# A minibinder against the molybdopterin synthase sulfur carrier subunit

The target is the sulfur carrier subunit of molybdopterin synthase from a Chloroflexota bacterium.

Target sequence: MSTKIKIPTPLRRHTNGLSTIEIAANENVRDTLCTLTAQYPTIGERLFDSRGQVKSHINIFLNNEDIRFLNGLETNVQDGDTVALLPALAGG

The starting binder has 88 residues: DEEEEDREEIVEQYGMYADFLEEFGRENDNERAKELARFAREYIDQYEGLADIGDEEELEFRAELLRSALRRVVREAEKVIEEIEAEQ

Predicted complex (target, then binder):
Amino acid sequence: MSTKIKIPTPLRRHTNGLSTIEIAANENVRDTLCTLTAQYPTIGERLFDSRGQVKSHINIFLNNEDIRFLNGLETNVQDGDTVALLPALAGG
Amino acid sequence: DEEEEDREEIVEQYGMYADFLEEFGRENDNERAKELARFAREYIDQYEGLADIGDEEELEFRAELLRSALRRVVREAEKVIEEIEAEQ
Repeated sequence: MSTKIKIPTPLRRHTNGLSTIEIAANENVRDTLCTLTAQYPTIGERLFDSRGQVKSHINIFLNNEDIRFLNGLETNVQDGDTVALLPALAGG
Repeated sequence: DEEEEDREEIVEQYGMYADFLEEFGRENDNERAKELARFAREYIDQYEGLADIGDEEELEFRAELLRSALRRVVREAEKVIEEIEAEQ
């Protein structure tokens, strides 16, 4: 059972260039991201702040829905779901 | 090009909607409407920034998600507006 994580171009240097990572079964989005960072430690510094919260410049989507309209990081994840990471573009 | 024109139109249309929603939230002292307006502006800012992306695959990836998010804001805002109007 697995979930896919879509990795945007700016972050692919942290996933060996892969655009999609399959992650073993997880209960929610938080656990899915934690599993990703366990496999690719350097991406964690791009996703989480010093308090362990997802950085405010990163939106997370589950099956094309922003999790802010769902249950946030506690949103349940099912087999076959796709999590997408959308980091904000650098701005002045 | 046609994608640039479409992008500008989406930014303008949703920008006008966000302005309306922010004012609606203030006039009705409704925190959800204010929050939705903030979400819309965040998505609009990112959508406008797509003009700076040269990678077509990355651009389409972001555009699809942002358009979906903006449509969701509208659906949620309509629920808030209907609730307020029903109270009157």

The target's site centres on hydrophobic strand residues F61, A84 and L86. Around them lie target P8, T9 and R12, a stretch from N64 to F69, and a tail that includes L89. The binder meets this surface mainly with helices 2 and 3.

Every structure and outcome here is a computed view of the interface, not a laboratory measurement. Each candidate is made from, and compared with, the best design so far, called the reference. Residues belong to the binder unless marked as the target's.

1. Under E42Y, R62L, E64K and L65E, predicted affinity moves sharply downward. No reliable binding arrangement emerges. L65E puts a charge where leucine lay against target F61, and E42Y removes the salt-bridge partner of target R68; either could contribute.

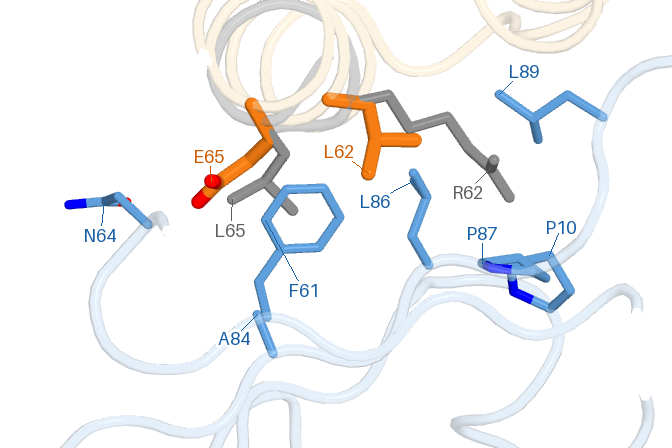
L65E and R62L near target F61, N64 and L86, with old side chains gray, new ones orange and target residues blue. Each close-up shows one of several predicted models, with close polar atoms joined by dashes; the text goes by what most predictions agree on, which may be fewer bonds.

2. Grafting R72M and V73A onto the reference greatly loosens its modelled grip. Methionine still rests on target F69 but loses arginine's hydrogen bond to that backbone and its salt bridge to target E65. Position 73 only grazes the target either way. The two effects cannot be separated.

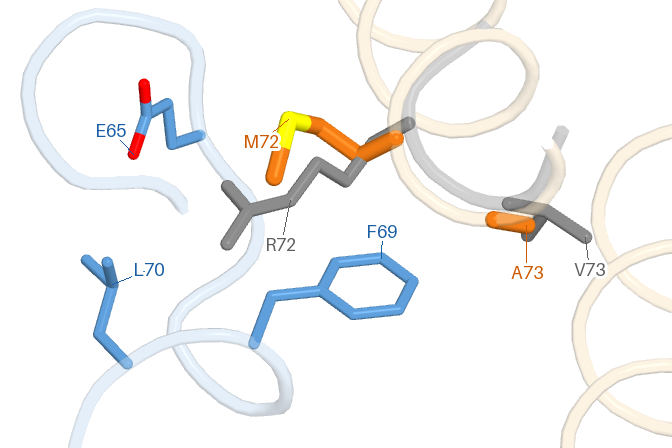
R72M and V73A beside target E65 and F69.

3. With A69P and R72K, the candidate likely ranks far below the reference as a binder. Lysine keeps the salt bridge to target E65, but position 69 slackens against target F61, and S68 loses its hydrogen bond to the backbone of target N64. Proline plausibly distorts helix 3.

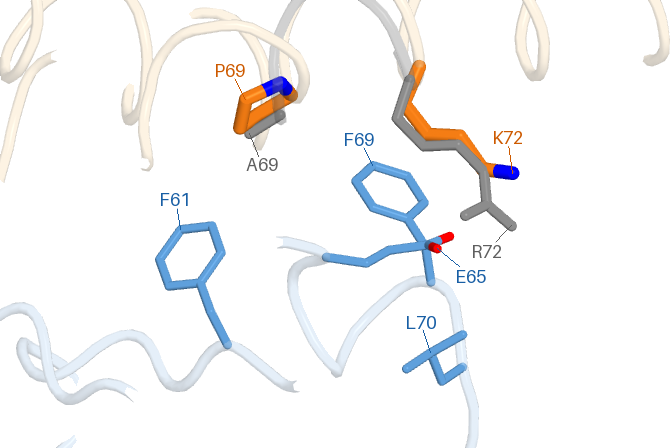
R72K and A69P near target F61, E65 and F69.

4. If we introduce Q46N, L50I and L65S, we expect much looser binding. Position 46 trades a hydrogen bond to target N59 for one to the backbone of target L89, while position 50 stays marginal. Serine hydrogen-bonds to target N64 and still meets target F61, but probably covers that ring less well than leucine.

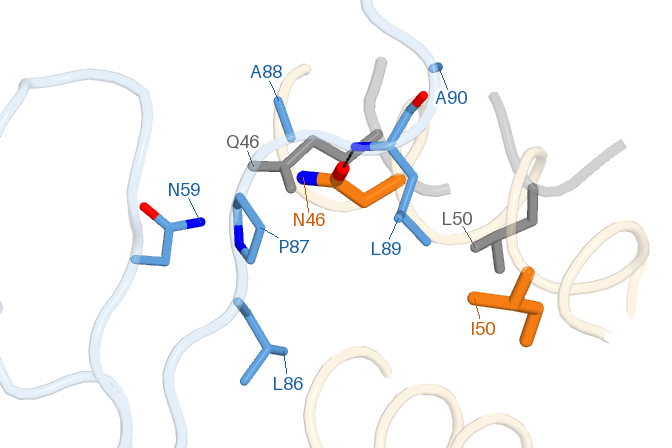
Q46N and L50I near target N59 and L89.

5. Carrying R62K, L65I and R72L, the candidate is predicted to bind far worse than the reference. The original residues touch target L86, F61 and F69, respectively. Two changes look conservative, yet the complex cannot be modelled confidently, leaving the cause open.

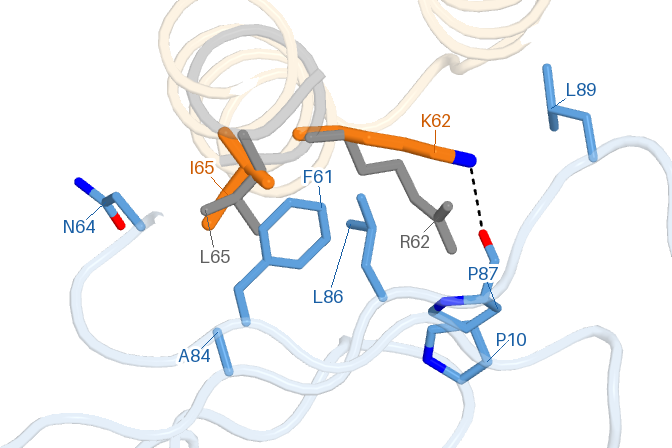
L65I and R62K near target F61, N64 and L86.

6. For the modelled complex, the combination of F39L, E58D, F61V and R62E is strongly affinity-reducing. Aspartate keeps the hydrogen bonds to target T9 and adds a salt bridge to target R12. However, the changed positions give up packing against target R68, P8, A84 and L89, which may outweigh that gain.

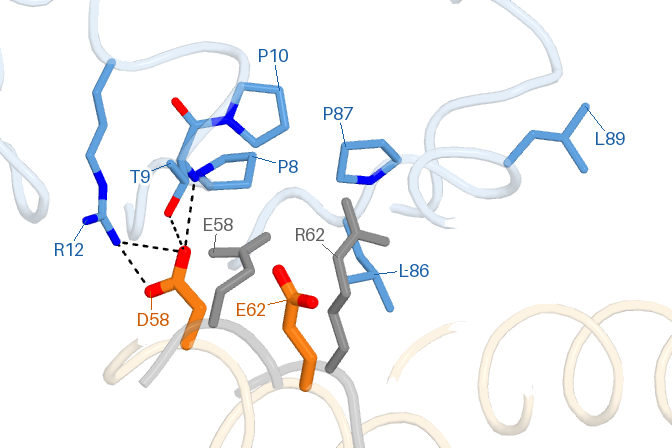
E58D and R62E near target T9, R12 and L86.

7. Under R32Q, E58A and E76D, computed affinity falls steeply. Alanine cannot reproduce glutamate's hydrogen bonds to the side chain and backbone of target T9, a likely cost. Positions 32 and 76 also draw back from target F69.

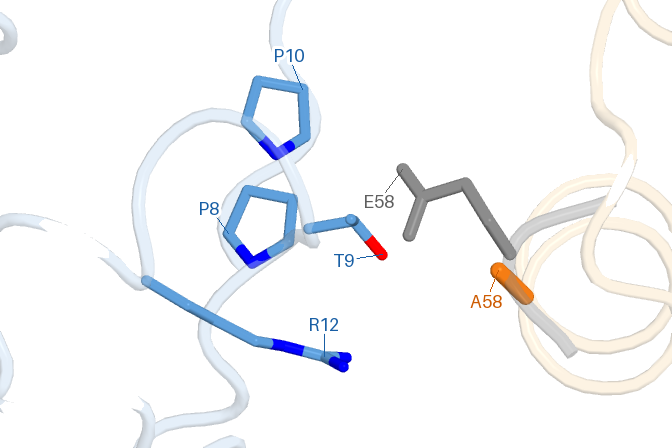
E58A beside target P8, T9 and R12.

8. Grafting D29R, E42Q, R62F and R72A onto the reference improves its predicted grip. Phenylalanine lies against target P8 and L86, a nonpolar surface that should suit a ring. Glutamine replaces a salt bridge with hydrogen bonds to target N59, R68 and the S56 backbone. Alanine retains contact with target F69 without arginine's polar bonds, and position 29 makes no lasting contact. No single change can be credited; all four are carried forward.

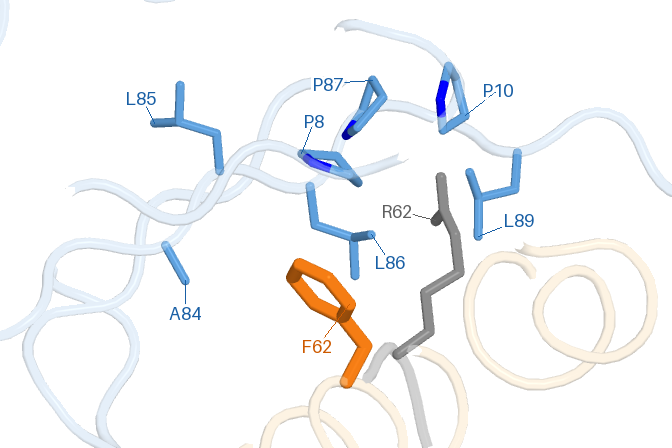
R62F among target P8, L86, P87 and L89.

9. With F39E, G49M, E58H and L65V, the binder likely ranks far below the reference. Its placement is uncertain. Plausible costs include losing the ring against target R68 and F69, and the carboxylate that pairs with target T9 and R12.

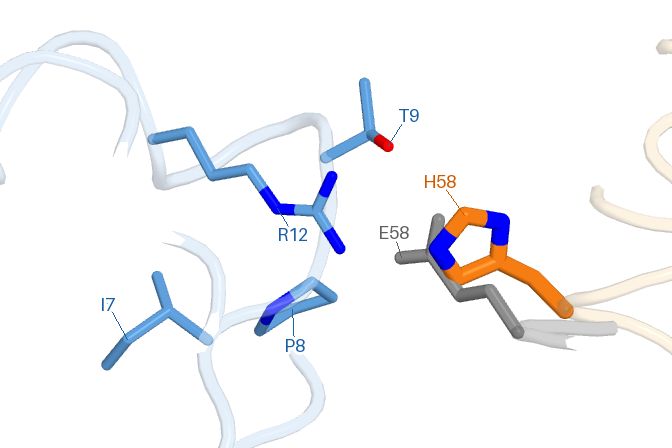
E58H, overlaid on the earlier design's pose, near target T9 and R12.

10. If we introduce D45Y and L65F, the prediction is much looser binding. Tyrosine only brushes target L89. F65 keeps leucine's partners and reaches target A84, while the binder's own F61 loses that contact. Crowding is possible, but the contacts do not explain so large a drop.

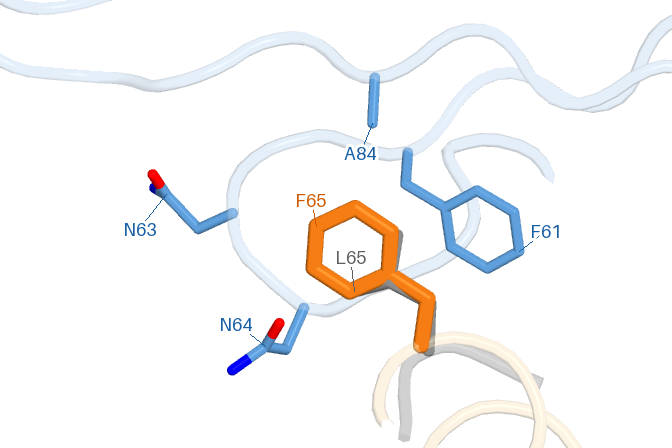
L65F beside target F61, N64 and A84.

11. Carrying F39W and D52N, the candidate is expected to bind better than the reference. Tryptophan meets target R68 and F69 as phenylalanine did, and its broader ring may cover them more fully. Position 52 gives up faint contact with the target's tail, and Q46 shifts a backbone hydrogen bond from target L86 to L89. Neither change is tested alone, and both are kept.

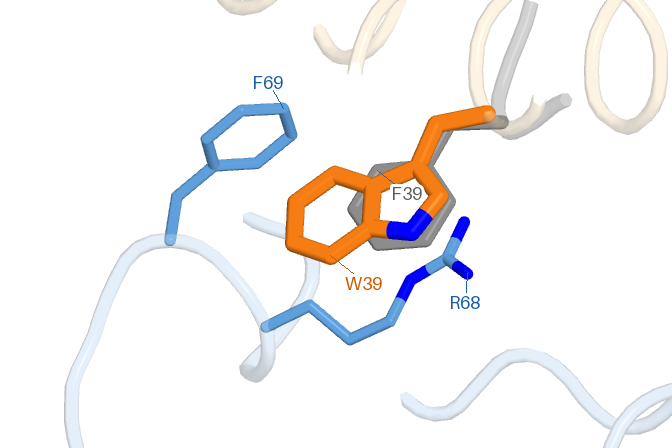
F39W beside target R68 and F69.

12. In the computed complex, the A69T and V73M variant reduces affinity. Threonine settles against target F69, while methionine remains peripheral. A72 loses its contact with that ring, and S68 its hydrogen bond to target N64, suggesting that added bulk nudges helix 3.

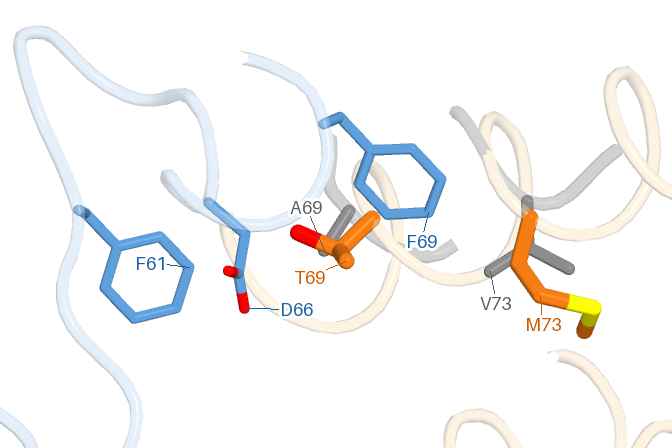
A69T and V73M near target F61 and F69.

13. Under E58I and A72S, predicted affinity moves far downward. Serine adds a hydrogen bond to target E65, but isoleucine forfeits the hydrogen bonds to target T9 and the salt bridge to target R12. D55 takes up that arginine, apparently without making good the loss.

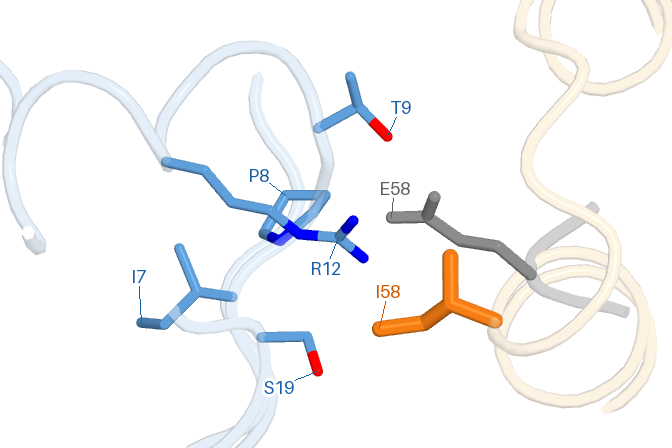
E58I near target I7, T9 and R12.

14. Grafting Q46N, F61H and E64T onto the reference tightens its modelled grip. Asparagine leaves target N59 and concentrates on the tail, hydrogen-bonding to the backbone of target L89 and A90. Histidine keeps contact with target K6 but not A84, and threonine skims target N64. F62 gains packing against target P87 and L89. All three changes are kept. Q46N also occurs in candidate 4, so its companions evidently matter.

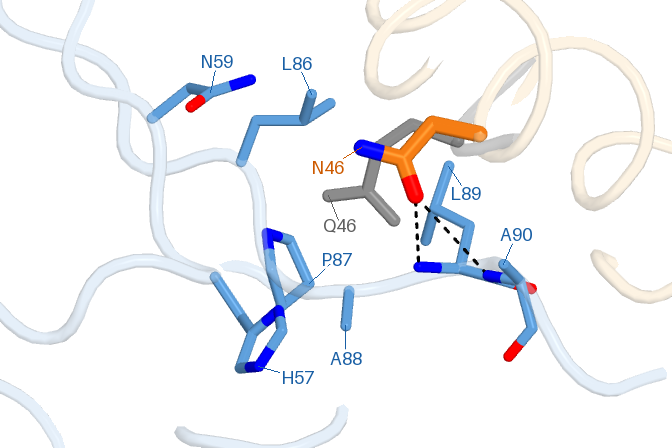
Q46N near target N59, L89 and A90.

15. With L65F and A69P, the candidate likely falls far below the reference as a binder. No dependable complex is obtained. Both original residues lie against target F61, where a bulky ring and a helix-breaking proline probably spoil the fit.

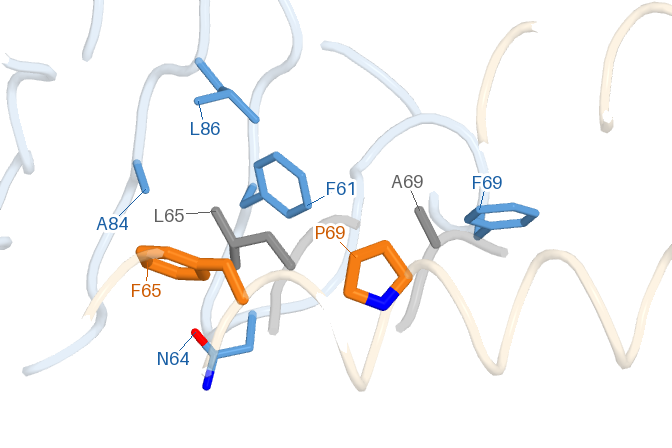
L65F and A69P near target F61, N64 and F69.

16. If we introduce Y43W, E58I, F62Y and S68A, we expect far looser binding. The new contacts cannot be assigned. Three changes remove groups that hydrogen-bond to the target: Y43 to target D66 and R68, E58 to target T9, and S68 to target N64. Their combined loss is a reasonable explanation.

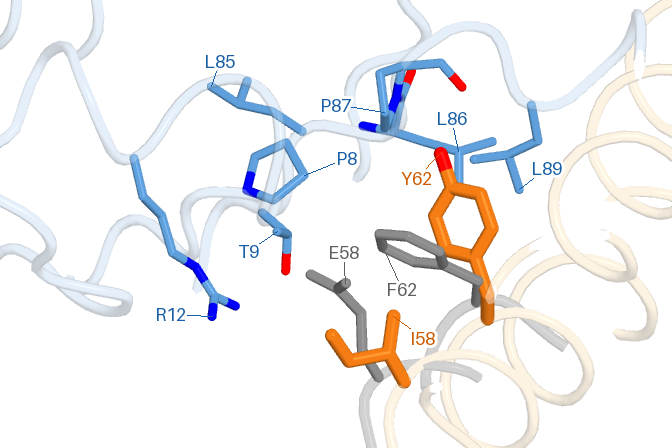
F62Y and E58I, overlaid on the earlier design's pose, near target P8, T9 and L86.

17. Carrying W39D and Y43D, the candidate is predicted to bind much worse than the reference. It finds no convincing orientation. Short carboxylates presumably cannot replace two rings against target F69, even with the positive target R68 nearby, and target D66 may repel them.

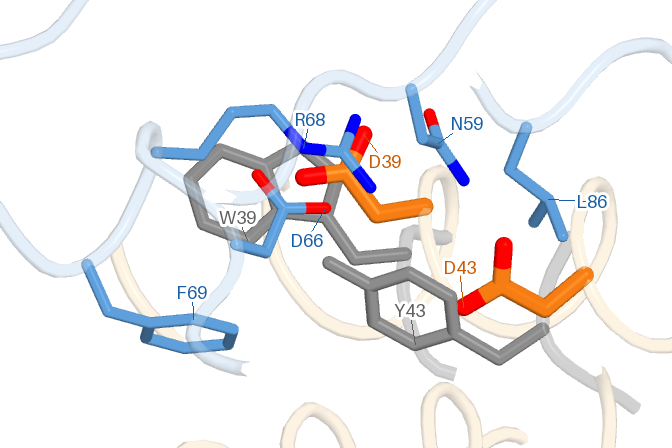
Y43D and W39D, overlaid on the earlier design's pose, near target D66, R68 and F69.

18. For the complex, the Y43A, I53D, F62L and L65K variant is computed to be strongly affinity-reducing. Its geometry is unresolved. Two interface rings disappear, and charges replace nonpolar side chains that met target L89 and F61, probably undermining the hydrophobic contact.

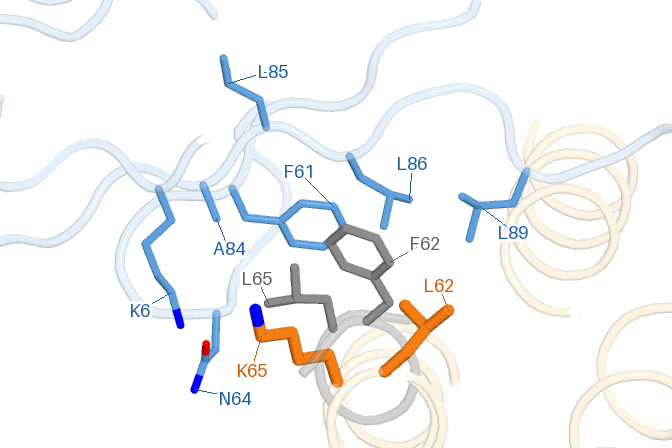
F62L and L65K, overlaid on the earlier design's pose, near target F61, L86 and L89.

The best design is candidate 14, which has a confidently modelled interface and is predicted to bind far better than the start. It carries D29R, F39W, E42Q, Q46N, D52N, F61H, R62F, E64T and R72A.

Final sequence: DEEEEDREEIVEQYGMYADFLEEFGRENRNERAKELARWARQYIDNYEGLANIGDEEELEHFATLLRSALRAVVREAEKVIEEIEAEQ

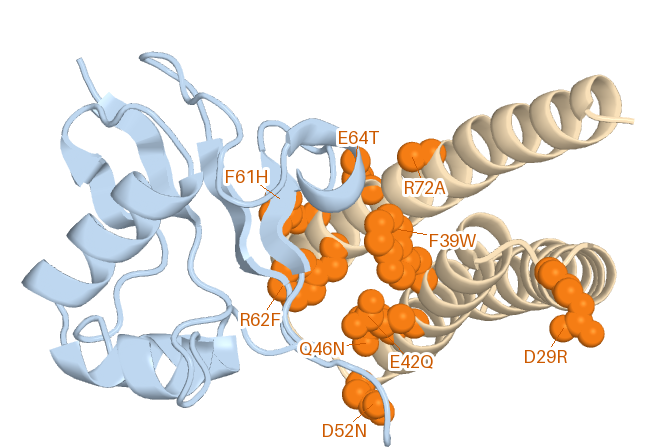
The final complex, with the target pale blue, the binder pale orange and side chains that differ from the start as orange spheres.

The predictions favor a nonpolar centre bordered by hydrogen bonds, although grouped changes make each preference an inference. At the centre, they favor phenylalanine at 62 against target P8 and L86, leucine at 65 and a small alanine at 69 against target F61, and hydrophobic I53 and L66 against target L89 and L86. Aromatic W39 and Y43 engage target R68 and F69.

At the border, they favor glutamate at 58 for target T9 and R12, neutral amides at 42 and 46 for the target's backbone, and serine at 68 for target N64. Histidine serves at 61 and alanine at 72, so the original salt bridges at 42 and 72 appear dispensable in this setting. They disfavor proline at 69, charges in place of hydrophobic contacts, and replacing Y43, E58 or L65: every candidate that alters one of those three is predicted to bind far worse.